# Side-chain changes in a minibinder against a cupin domain

A glutamate set in a loop between a valine and a histidine marks the binding site on this target, a cupin type-2 domain-containing protein from Pseudomonadota.

Target sequence: MDDQRIMQRTSHLHVNSADVVPEVINRVEGVEEQGHVTVKKMAVGEHILFLEVFRKKGLIDPVHKHMDHETVAYLISGKMRLVIGGEEFIATAGSSWVHPVGVEHYSEALEDCLQVEVKSPPRKTWE

Starting minibinder, 71 residues: GKTVDDVKREAYRASFRDDKRFMKREGKRSKANGYKPGSGSKEDEKEFKAFQKRQKKRVKKAVKKFLKANQ

Modelled complex:
Amino acid sequence: MDDQRIMQRTSHLHVNSADVVPEVINRVEGVEEQGHVTVKKMAVGEHILFLEVFRKKGLIDPVHKHMDHETVAYLISGKMRLVIGGEEFIATAGSSWVHPVGVEHYSEALEDCLQVEVKSPPRKTWE
Amino acid sequence: GKTVDDVKREAYRASFRDDKRFMKREGKRSKANGYKPGSGSKEDEKEFKAFQKRQKKRVKKAVKKFLKANQ
Repeated sequence: MDDQRIMQRTSHLHVNSADVVPEVINRVEGVEEQGHVTVKKMAVGEHILFLEVFRKKGLIDPVHKHMDHETVAYLISGKMRLVIGGEEFIATAGSSWVHPVGVEHYSEALEDCLQVEVKSPPRKTWE
Repeated sequence: GKTVDDVKREAYRASFRDDKRFMKREGKRSKANGYKPGSGSKEDEKEFKAFQKRQKKRVKKAVKKFLKANQ
């Protein structure tokens, strides 16, 4: 399946999060975000996209799925309720999880959260 | 006070509980297939799209009800 949302690799080899301007996310996979979330595009490689994500307490990502990439995530700080493939988890600082291709998932920020997400192949899911 | 955004969030949260059987069925199917891409049948994709449509309708209905109650 052709996917016109493939991201261009960045020309920079290094960036610090302090120097990246956050972008407010309003939609993911055609589903409207319910709350406040921002993303920092930290690195776009040939095969891997690396994002830093901030989620304000109360944010809900309604149920959705990705058909063209896998996402792996790691929670730096905060607390989230996750539902992945119908299984519920509570993530805290140090937790990691996967959103496999074609698997439905949902999240709710129970606190302000700072996390990273890795997507392969690189796909822009927000817009 | 409660806002339209609050009502939307509540409706999306409730969709998880309201369609729990759908969520469990999809999870079991995905797990049995090793979480591989392109595993869903034509019927599975139709069912997921129907779920998304039901969710959108529930959200719209909840917002309409809230707005009428606050005229």

That glutamate is target Glu104, which shares the site with Lys65 and the hydrophobic Val63, Val83 and Val103. The binder faces them with two helices and a connecting loop. All structures and binding effects described here come from computation, not experiment. Each mutant is built on, and compared with, the incumbent, the best design so far.

## Arg13→Met + Lys31→His + Gln55→Met

Binder Arg13 pairs with target Glu108 and lies against Ile60, near the like-charged Arg81. Binder Lys31 pairs with target Glu87, and binder Gln55 grazes target Pro62 and Val63. The mutant is inferior by the score and cannot be placed reliably. Removing two salt bridges may be responsible, but the changes are not separated.

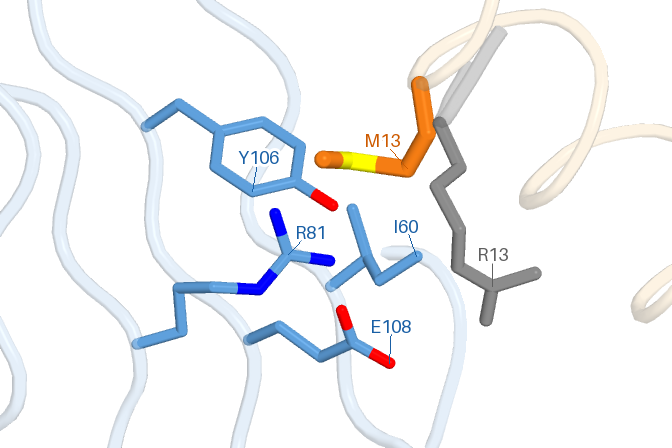
Arg13→Met, overlaid on the earlier pose, with the old side chain gray, the new one orange and target Ile60, Arg81, Tyr106 and Glu108 blue. The close-ups each come from a single predicted structure, whose polar contacts are dashed; the discussion ignores those that don't recur across predictions.

## Tyr12→Gln

Tyr12, in the binder's first helix, rests against target Gln34 and Pro62. Glutamine here is inferior by the score, and the binding geometry becomes uncertain. Aromatic rings stack well on proline, and a flexible amide probably cannot supply the same flat surface.

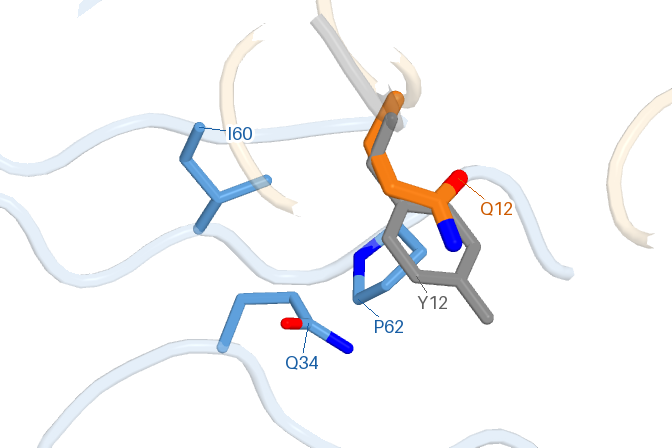
Tyr12→Gln beside target Gln34, Ile60 and Pro62.

## Tyr12→Trp

Tryptophan replaces the same tyrosine over target Gln34 and Pro62. The score is about level, so the starting design remains the incumbent. The indole keeps both contacts, suggesting that an aromatic face matters more here than the tyrosine hydroxyl.

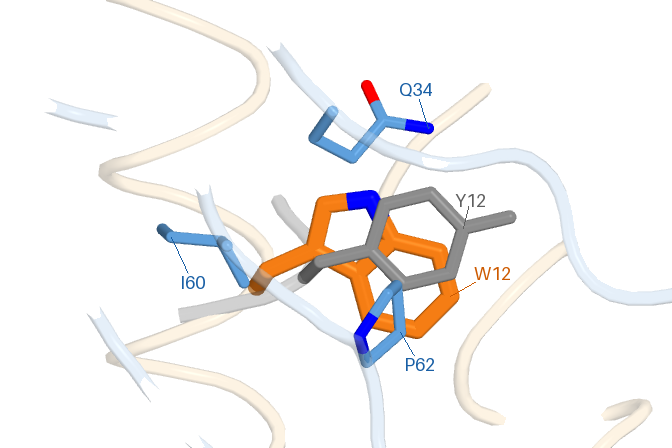
Tyr12→Trp beside target Gln34, Ile60 and Pro62.

## Gly27→Ala

Binder Gly27, in the first helix, only brushes target Gly85 and Gly86. Alanine is superior by the score and is carried forward. It sits against target Gly85 and Val103, while binder Met23 and Lys24 gain contact with target Gly86. The methyl group probably fills a small gap, and alanine's preference for helices may also help.

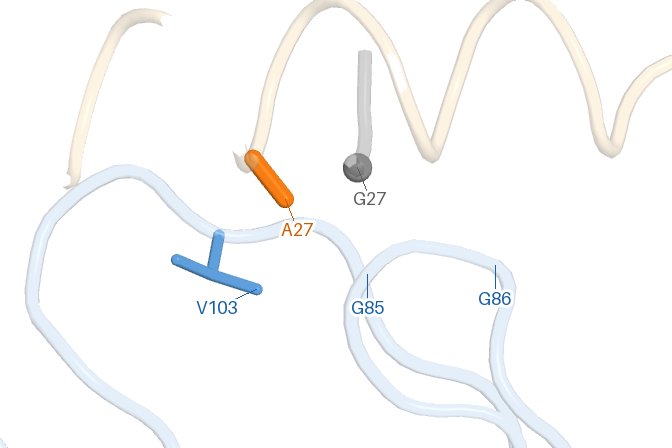
Gly27→Ala with target Gly85, Gly86 and Val103.

## Gln55→Ala

In the second helix, binder Gln55 makes marginal contact with target Val63. By the score, the alanine mutant is far inferior, and it has no dependable placement on the target. So light a contact does not explain so large a loss.

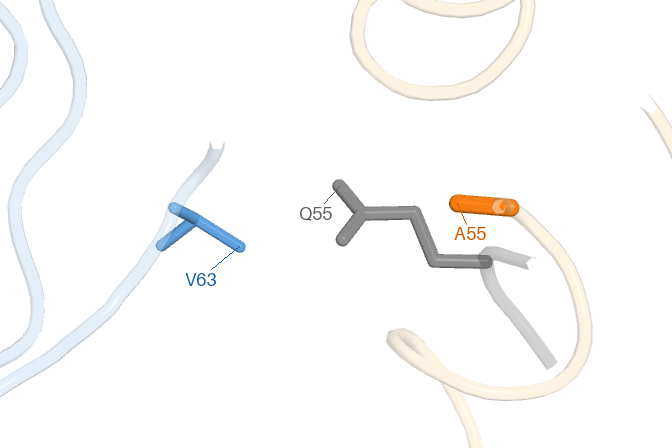
Gln55→Ala near target Val63.

## Lys20→Met

Binder Lys20, in the first helix, scarcely reaches target Gly86. This mutant is superior by the score and becomes the incumbent. Met20 settles on target Val83, as does binder Met23. Methionine keeps much of lysine's reach without its charge, which likely suits this nonpolar patch.

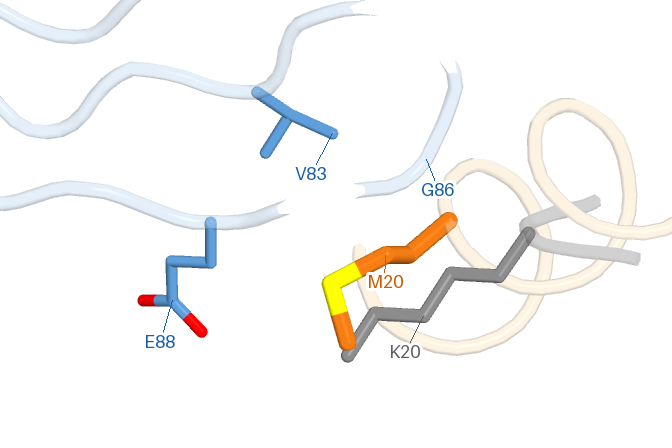
Lys20→Met with target Val83, Gly86 and Glu88.

## Phe16→Tyr + Asp19→Lys + Met23→Asn

All three positions lie in the binder's first helix. Phe16 contacts target Arg81, Val83, Glu88 and Tyr106; Asp19 touches target Val63; and Met23 spans target Val63, Val83, Glu104 and His105. The combination is far inferior by the score, leaving no trustworthy model of the complex. Added polarity over the valines is a plausible cause, though the charge reversal could also contribute.

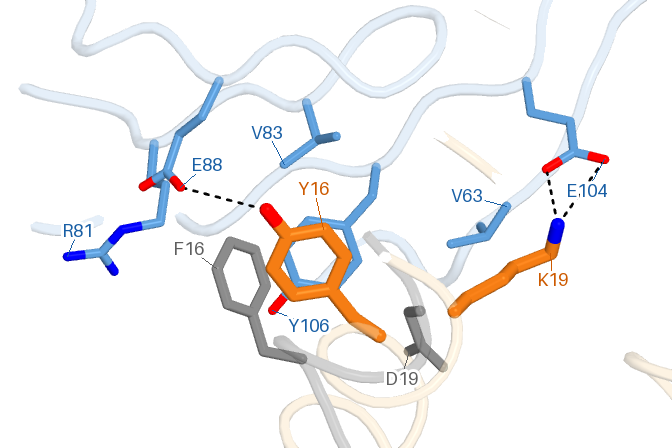
Phe16→Tyr + Asp19→Lys among target Val63, Arg81, Val83, Glu88, Glu104 and Tyr106.

## Phe22→Leu

Phe22, in the binder's first helix, skims target Glu104. Leucine proves superior by the score and is retained. It touches that glutamate just as lightly, so direct contact does not account for the gain. Binder Arg9 now meets target Gly58 and binder Met23 regains target Gly86, perhaps reflecting a small shift of the helix.

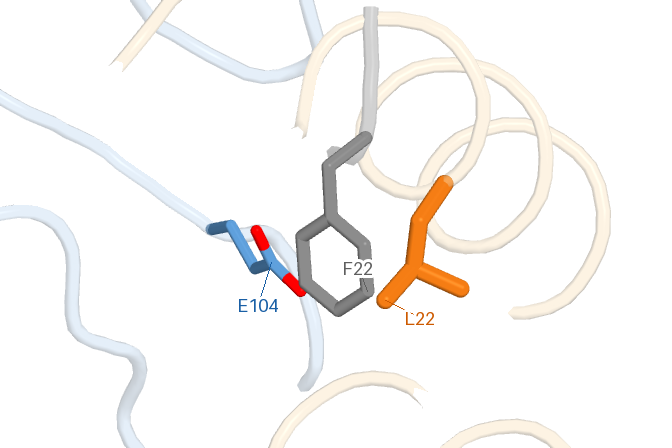
Phe22→Leu near target Glu104, with the old binder overlaid on the new pose.

## Met23→Leu

Binder Met23 now covers target Val63, Val83, Gly85, Gly86 and Glu104. The leucine mutant is far inferior by the score. Of those partners, only Val63 and Glu104 remain. Leucine is hydrophobic too, but its shorter, branched side chain apparently cannot span the patch.

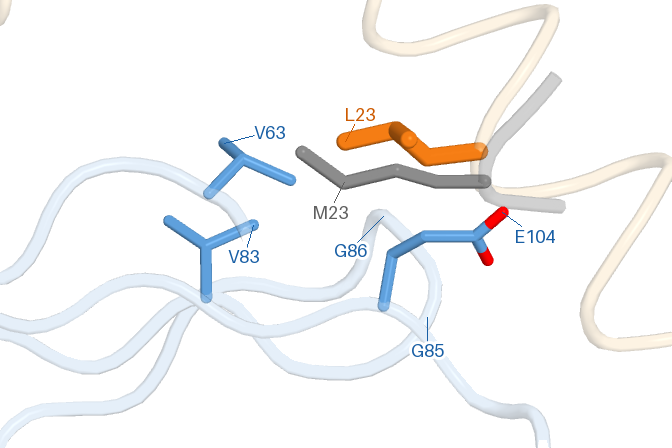
Met23→Leu with target Val63, Val83, Gly85, Gly86 and Glu104.

## Arg17→Val + Pro37→Lys + Glu45→Asp

Binder Arg17, in the first helix, pairs with target Glu88, and binder Glu45, in the second, with target Lys65. Pro37 in the binder loop grazes target Met67, Asp68 and Val101. Together the changes are far inferior by the score. Asp45 keeps its salt bridge, but Val17 has no lasting partner. Lys37 pairs with target Asp3 and touches Asp68, while approaching the positive Arg123. The lost bridge and the new repulsion are both possible causes.

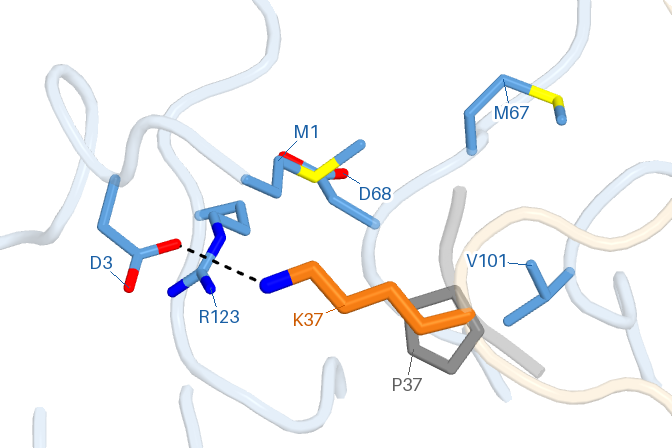
Pro37→Lys among target Asp3, Met67, Asp68, Val101 and Arg123.

## Tyr12→Glu

An acid replaces the binder ring that lies on target Gln34 and Pro62. The result is far inferior by the score, and the binder's position is unresolved. As with glutamine, the aromatic face is gone, and shielding a charge from water may add a further cost.

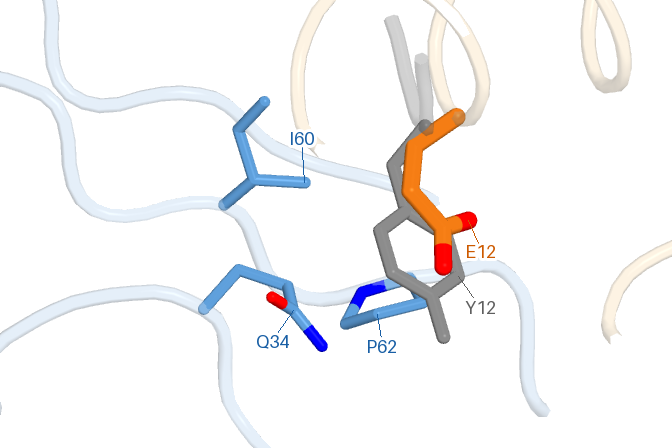
Tyr12→Glu beside target Gln34, Ile60 and Pro62.

## Phe16→Pro + Glu26→Ser + Gly40→Met

Binder Phe16 rests on target Val83 and Tyr106. Glu26, further along that helix, pairs with target Lys65 while lying against Glu104, and binder Gly40 in the loop brushes target Met67. This mutant is inferior by the score. Pro16 contacts target Val63, Val83 and Tyr106, Ser26 hydrogen-bonds to target Glu104, and Met40 lies on target Lys65 and Met67. The missing salt bridge or helix strain from proline may outweigh these contacts.

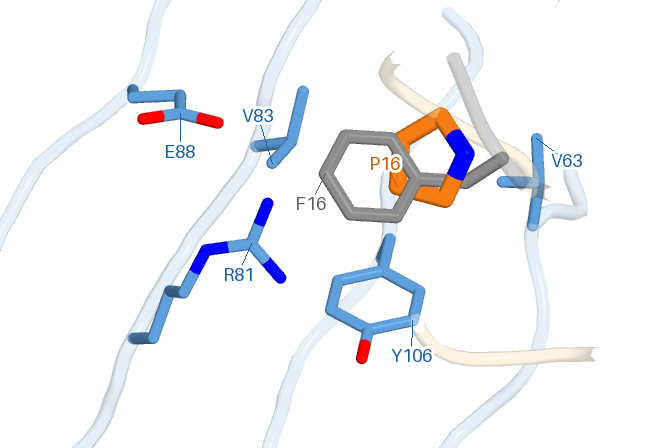
Phe16→Pro among target Val63, Arg81, Val83, Glu88 and Tyr106.

## Tyr12→Gln + Lys24→Tyr + Phe48→Ile

Binder Tyr12 covers target Gln34 and Pro62, and binder Lys24 touches target Gly86. From the second helix, Phe48 meets target Val63, Lys65 and Glu104. By the score the mutant is far inferior, with no clear binding arrangement. Tyr12→Gln, unfavorable alone in the starting design, probably contributes, but the share of the other two is unknown.

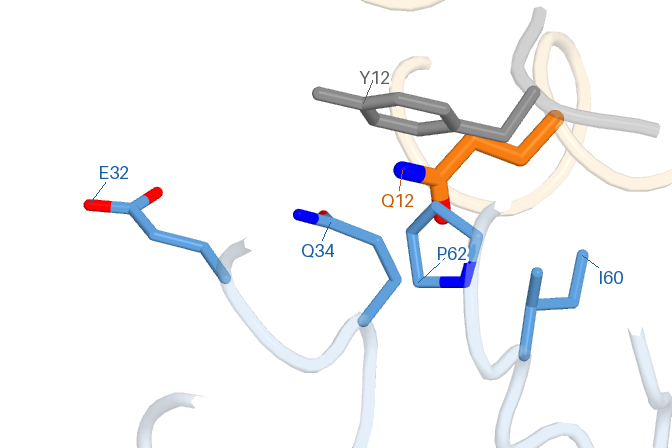
Tyr12→Gln, overlaid on the earlier pose, with target Glu32, Gln34, Ile60 and Pro62.

## Glu26→Ser

Binder Glu26, which bridges to target Lys65 beside the like-charged Glu104, now changes alone. Serine is far inferior by the score. It hydrogen-bonds to target Glu104 but gives up the lysine, and binder Arg17 also loses its bridge to target Glu88. These ion pairs appear to be worth more than relief from the neighboring negative charge.

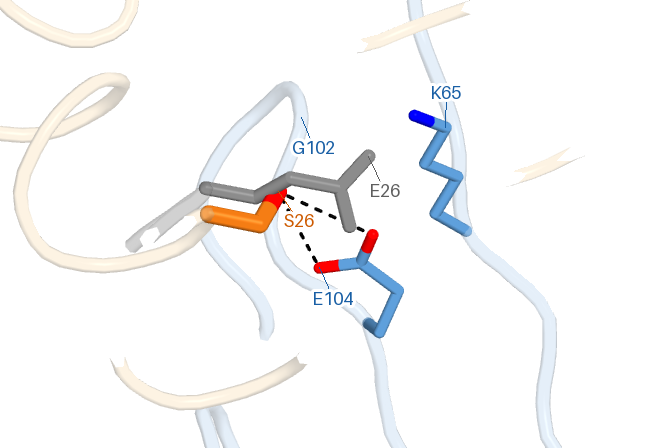
Glu26→Ser with target Lys65, Gly102 and Glu104.

## Phe16→Val + Gly40→Gln + Phe48→Tyr

Binder Phe16 contacts target Val83 and Tyr106, binder Gly40 just reaches target Met67, and binder Phe48 lies on target Val63, Lys65 and Glu104. The mutant is superior by the score, and all three changes enter the incumbent.

Val16 keeps both partners and adds target Val63. Gln40 rests on target Met67 and hydrogen-bonds to target Lys65 and the Gly102 backbone, while Tyr48 trades target Val63 for His64. Binder Lys8 and Tyr12 also gain hydrogen bonds to target Gln34. Anchoring the loop is a plausible benefit, but no single change can be credited.

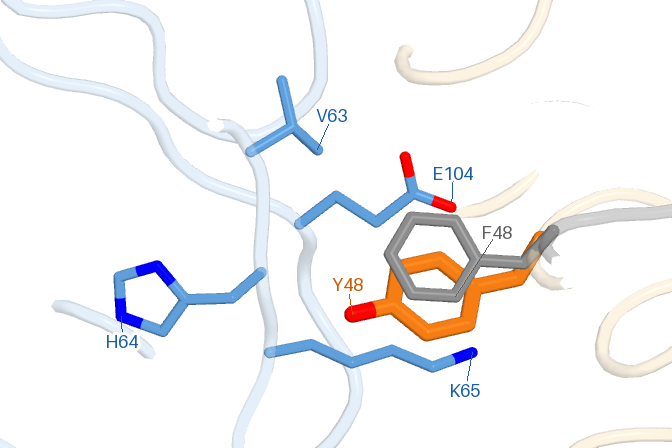
Phe48→Tyr with target Val63, His64, Lys65 and Glu104.

## Met23→Trp

In this incumbent, binder Met23 touches target Val83, Gly86 and Glu104. Tryptophan is about equivalent by the score and is not adopted. It covers target Val63, Gly85, Gly86 and Glu104. Unlike leucine, it extends to the glycine pair, which may be why it is tolerated.

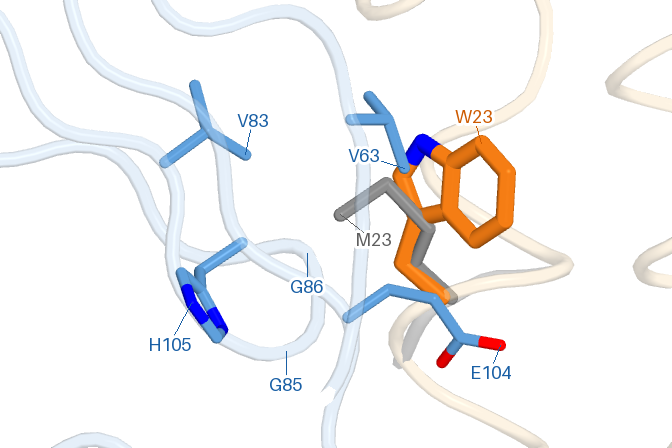
Met23→Trp among target Val63, Val83, Gly85, Gly86, Glu104 and His105.

## Tyr35→Phe

Tyr35 in the binder loop lies against target Pro100 and Val103. Removing its hydroxyl leaves the score essentially unchanged, and tyrosine stays. Phenylalanine keeps both contacts, so the ring seems to provide what this nonpolar surface needs.

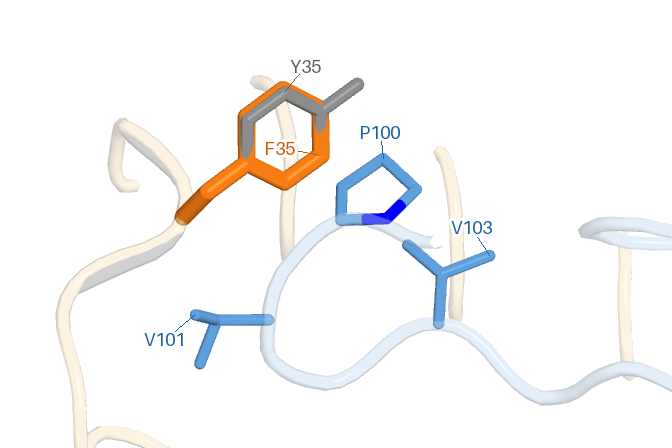
Tyr35→Phe beside target Pro100, Val101 and Val103.

## Phe51→Ile

Binder Phe51, in the second helix, sits on target Val63. The mutant is neither superior nor inferior by the score, and the incumbent stands. Isoleucine contacts the same valine, suggesting that hydrophobic bulk suffices without a ring.

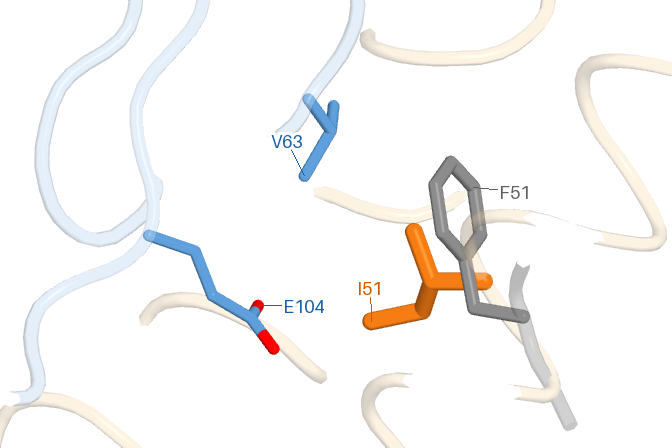
Phe51→Ile near target Val63 and Glu104.

## Pro37→Phe

Binder Pro37 makes glancing contact with target Met67 and Val101. Phenylalanine roughly ties by the score and is not kept. Its ring reaches target Asp68, Val101 and Pro121, while binder Met23 exchanges target Val83 and Gly86 for Val63. Gains at the rim may be offset by losses nearer the center.

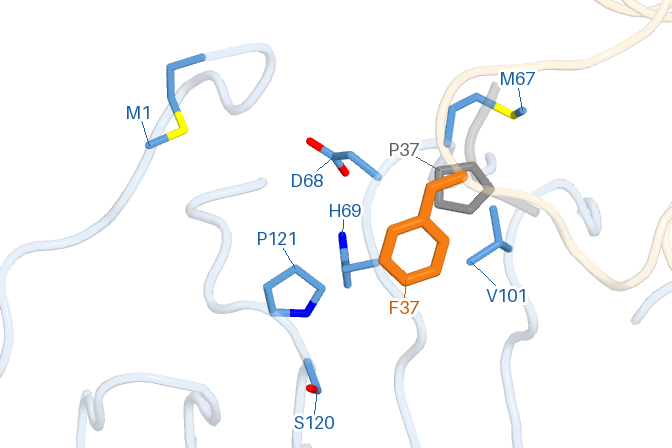
Pro37→Phe among target Met67, Asp68, His69, Val101 and Pro121.

## The resulting design and the target's preferences

The best design carries Phe16→Val + Lys20→Met + Phe22→Leu + Gly27→Ala + Gly40→Gln + Phe48→Tyr. It is far superior to the start by the score, and its interface is predicted with confidence.

Final sequence: GKTVDDVKREAYRASVRDDMRLMKREAKRSKANGYKPGSQSKEDEKEYKAFQKRQKKRVKKAVKKFLKANQ

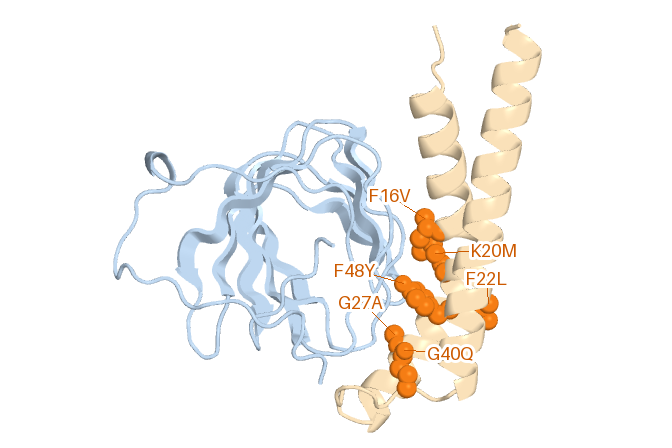
The final complex, with the target pale blue, the binder pale orange and side chains that differ from the start as orange spheres.

The predictions favor a largely nonpolar stripe along the binder's first helix. It comprises an aromatic ring at position 12 over target Pro62, a hydrophobic residue at 16 and methionine at 20 over target Val83, a long-reaching methionine or tryptophan at 23, and alanine at 27 against target Gly85 and Val103. Leucine is preferred to phenylalanine at 22, for reasons the contacts leave unclear. Beyond that helix, the modelled interface uses rings at binder positions 35 and 48, and either phenylalanine or isoleucine at 51.

Around target Lys65, the predictions favor polar partners: binder Glu26 has the clearest support, accompanied by Glu45 and Gln40, whose individual contributions are untested. They argue against glutamine or glutamate at binder position 12, leucine at 23, serine at 26 and alanine at 55, even though that last position hardly meets the target.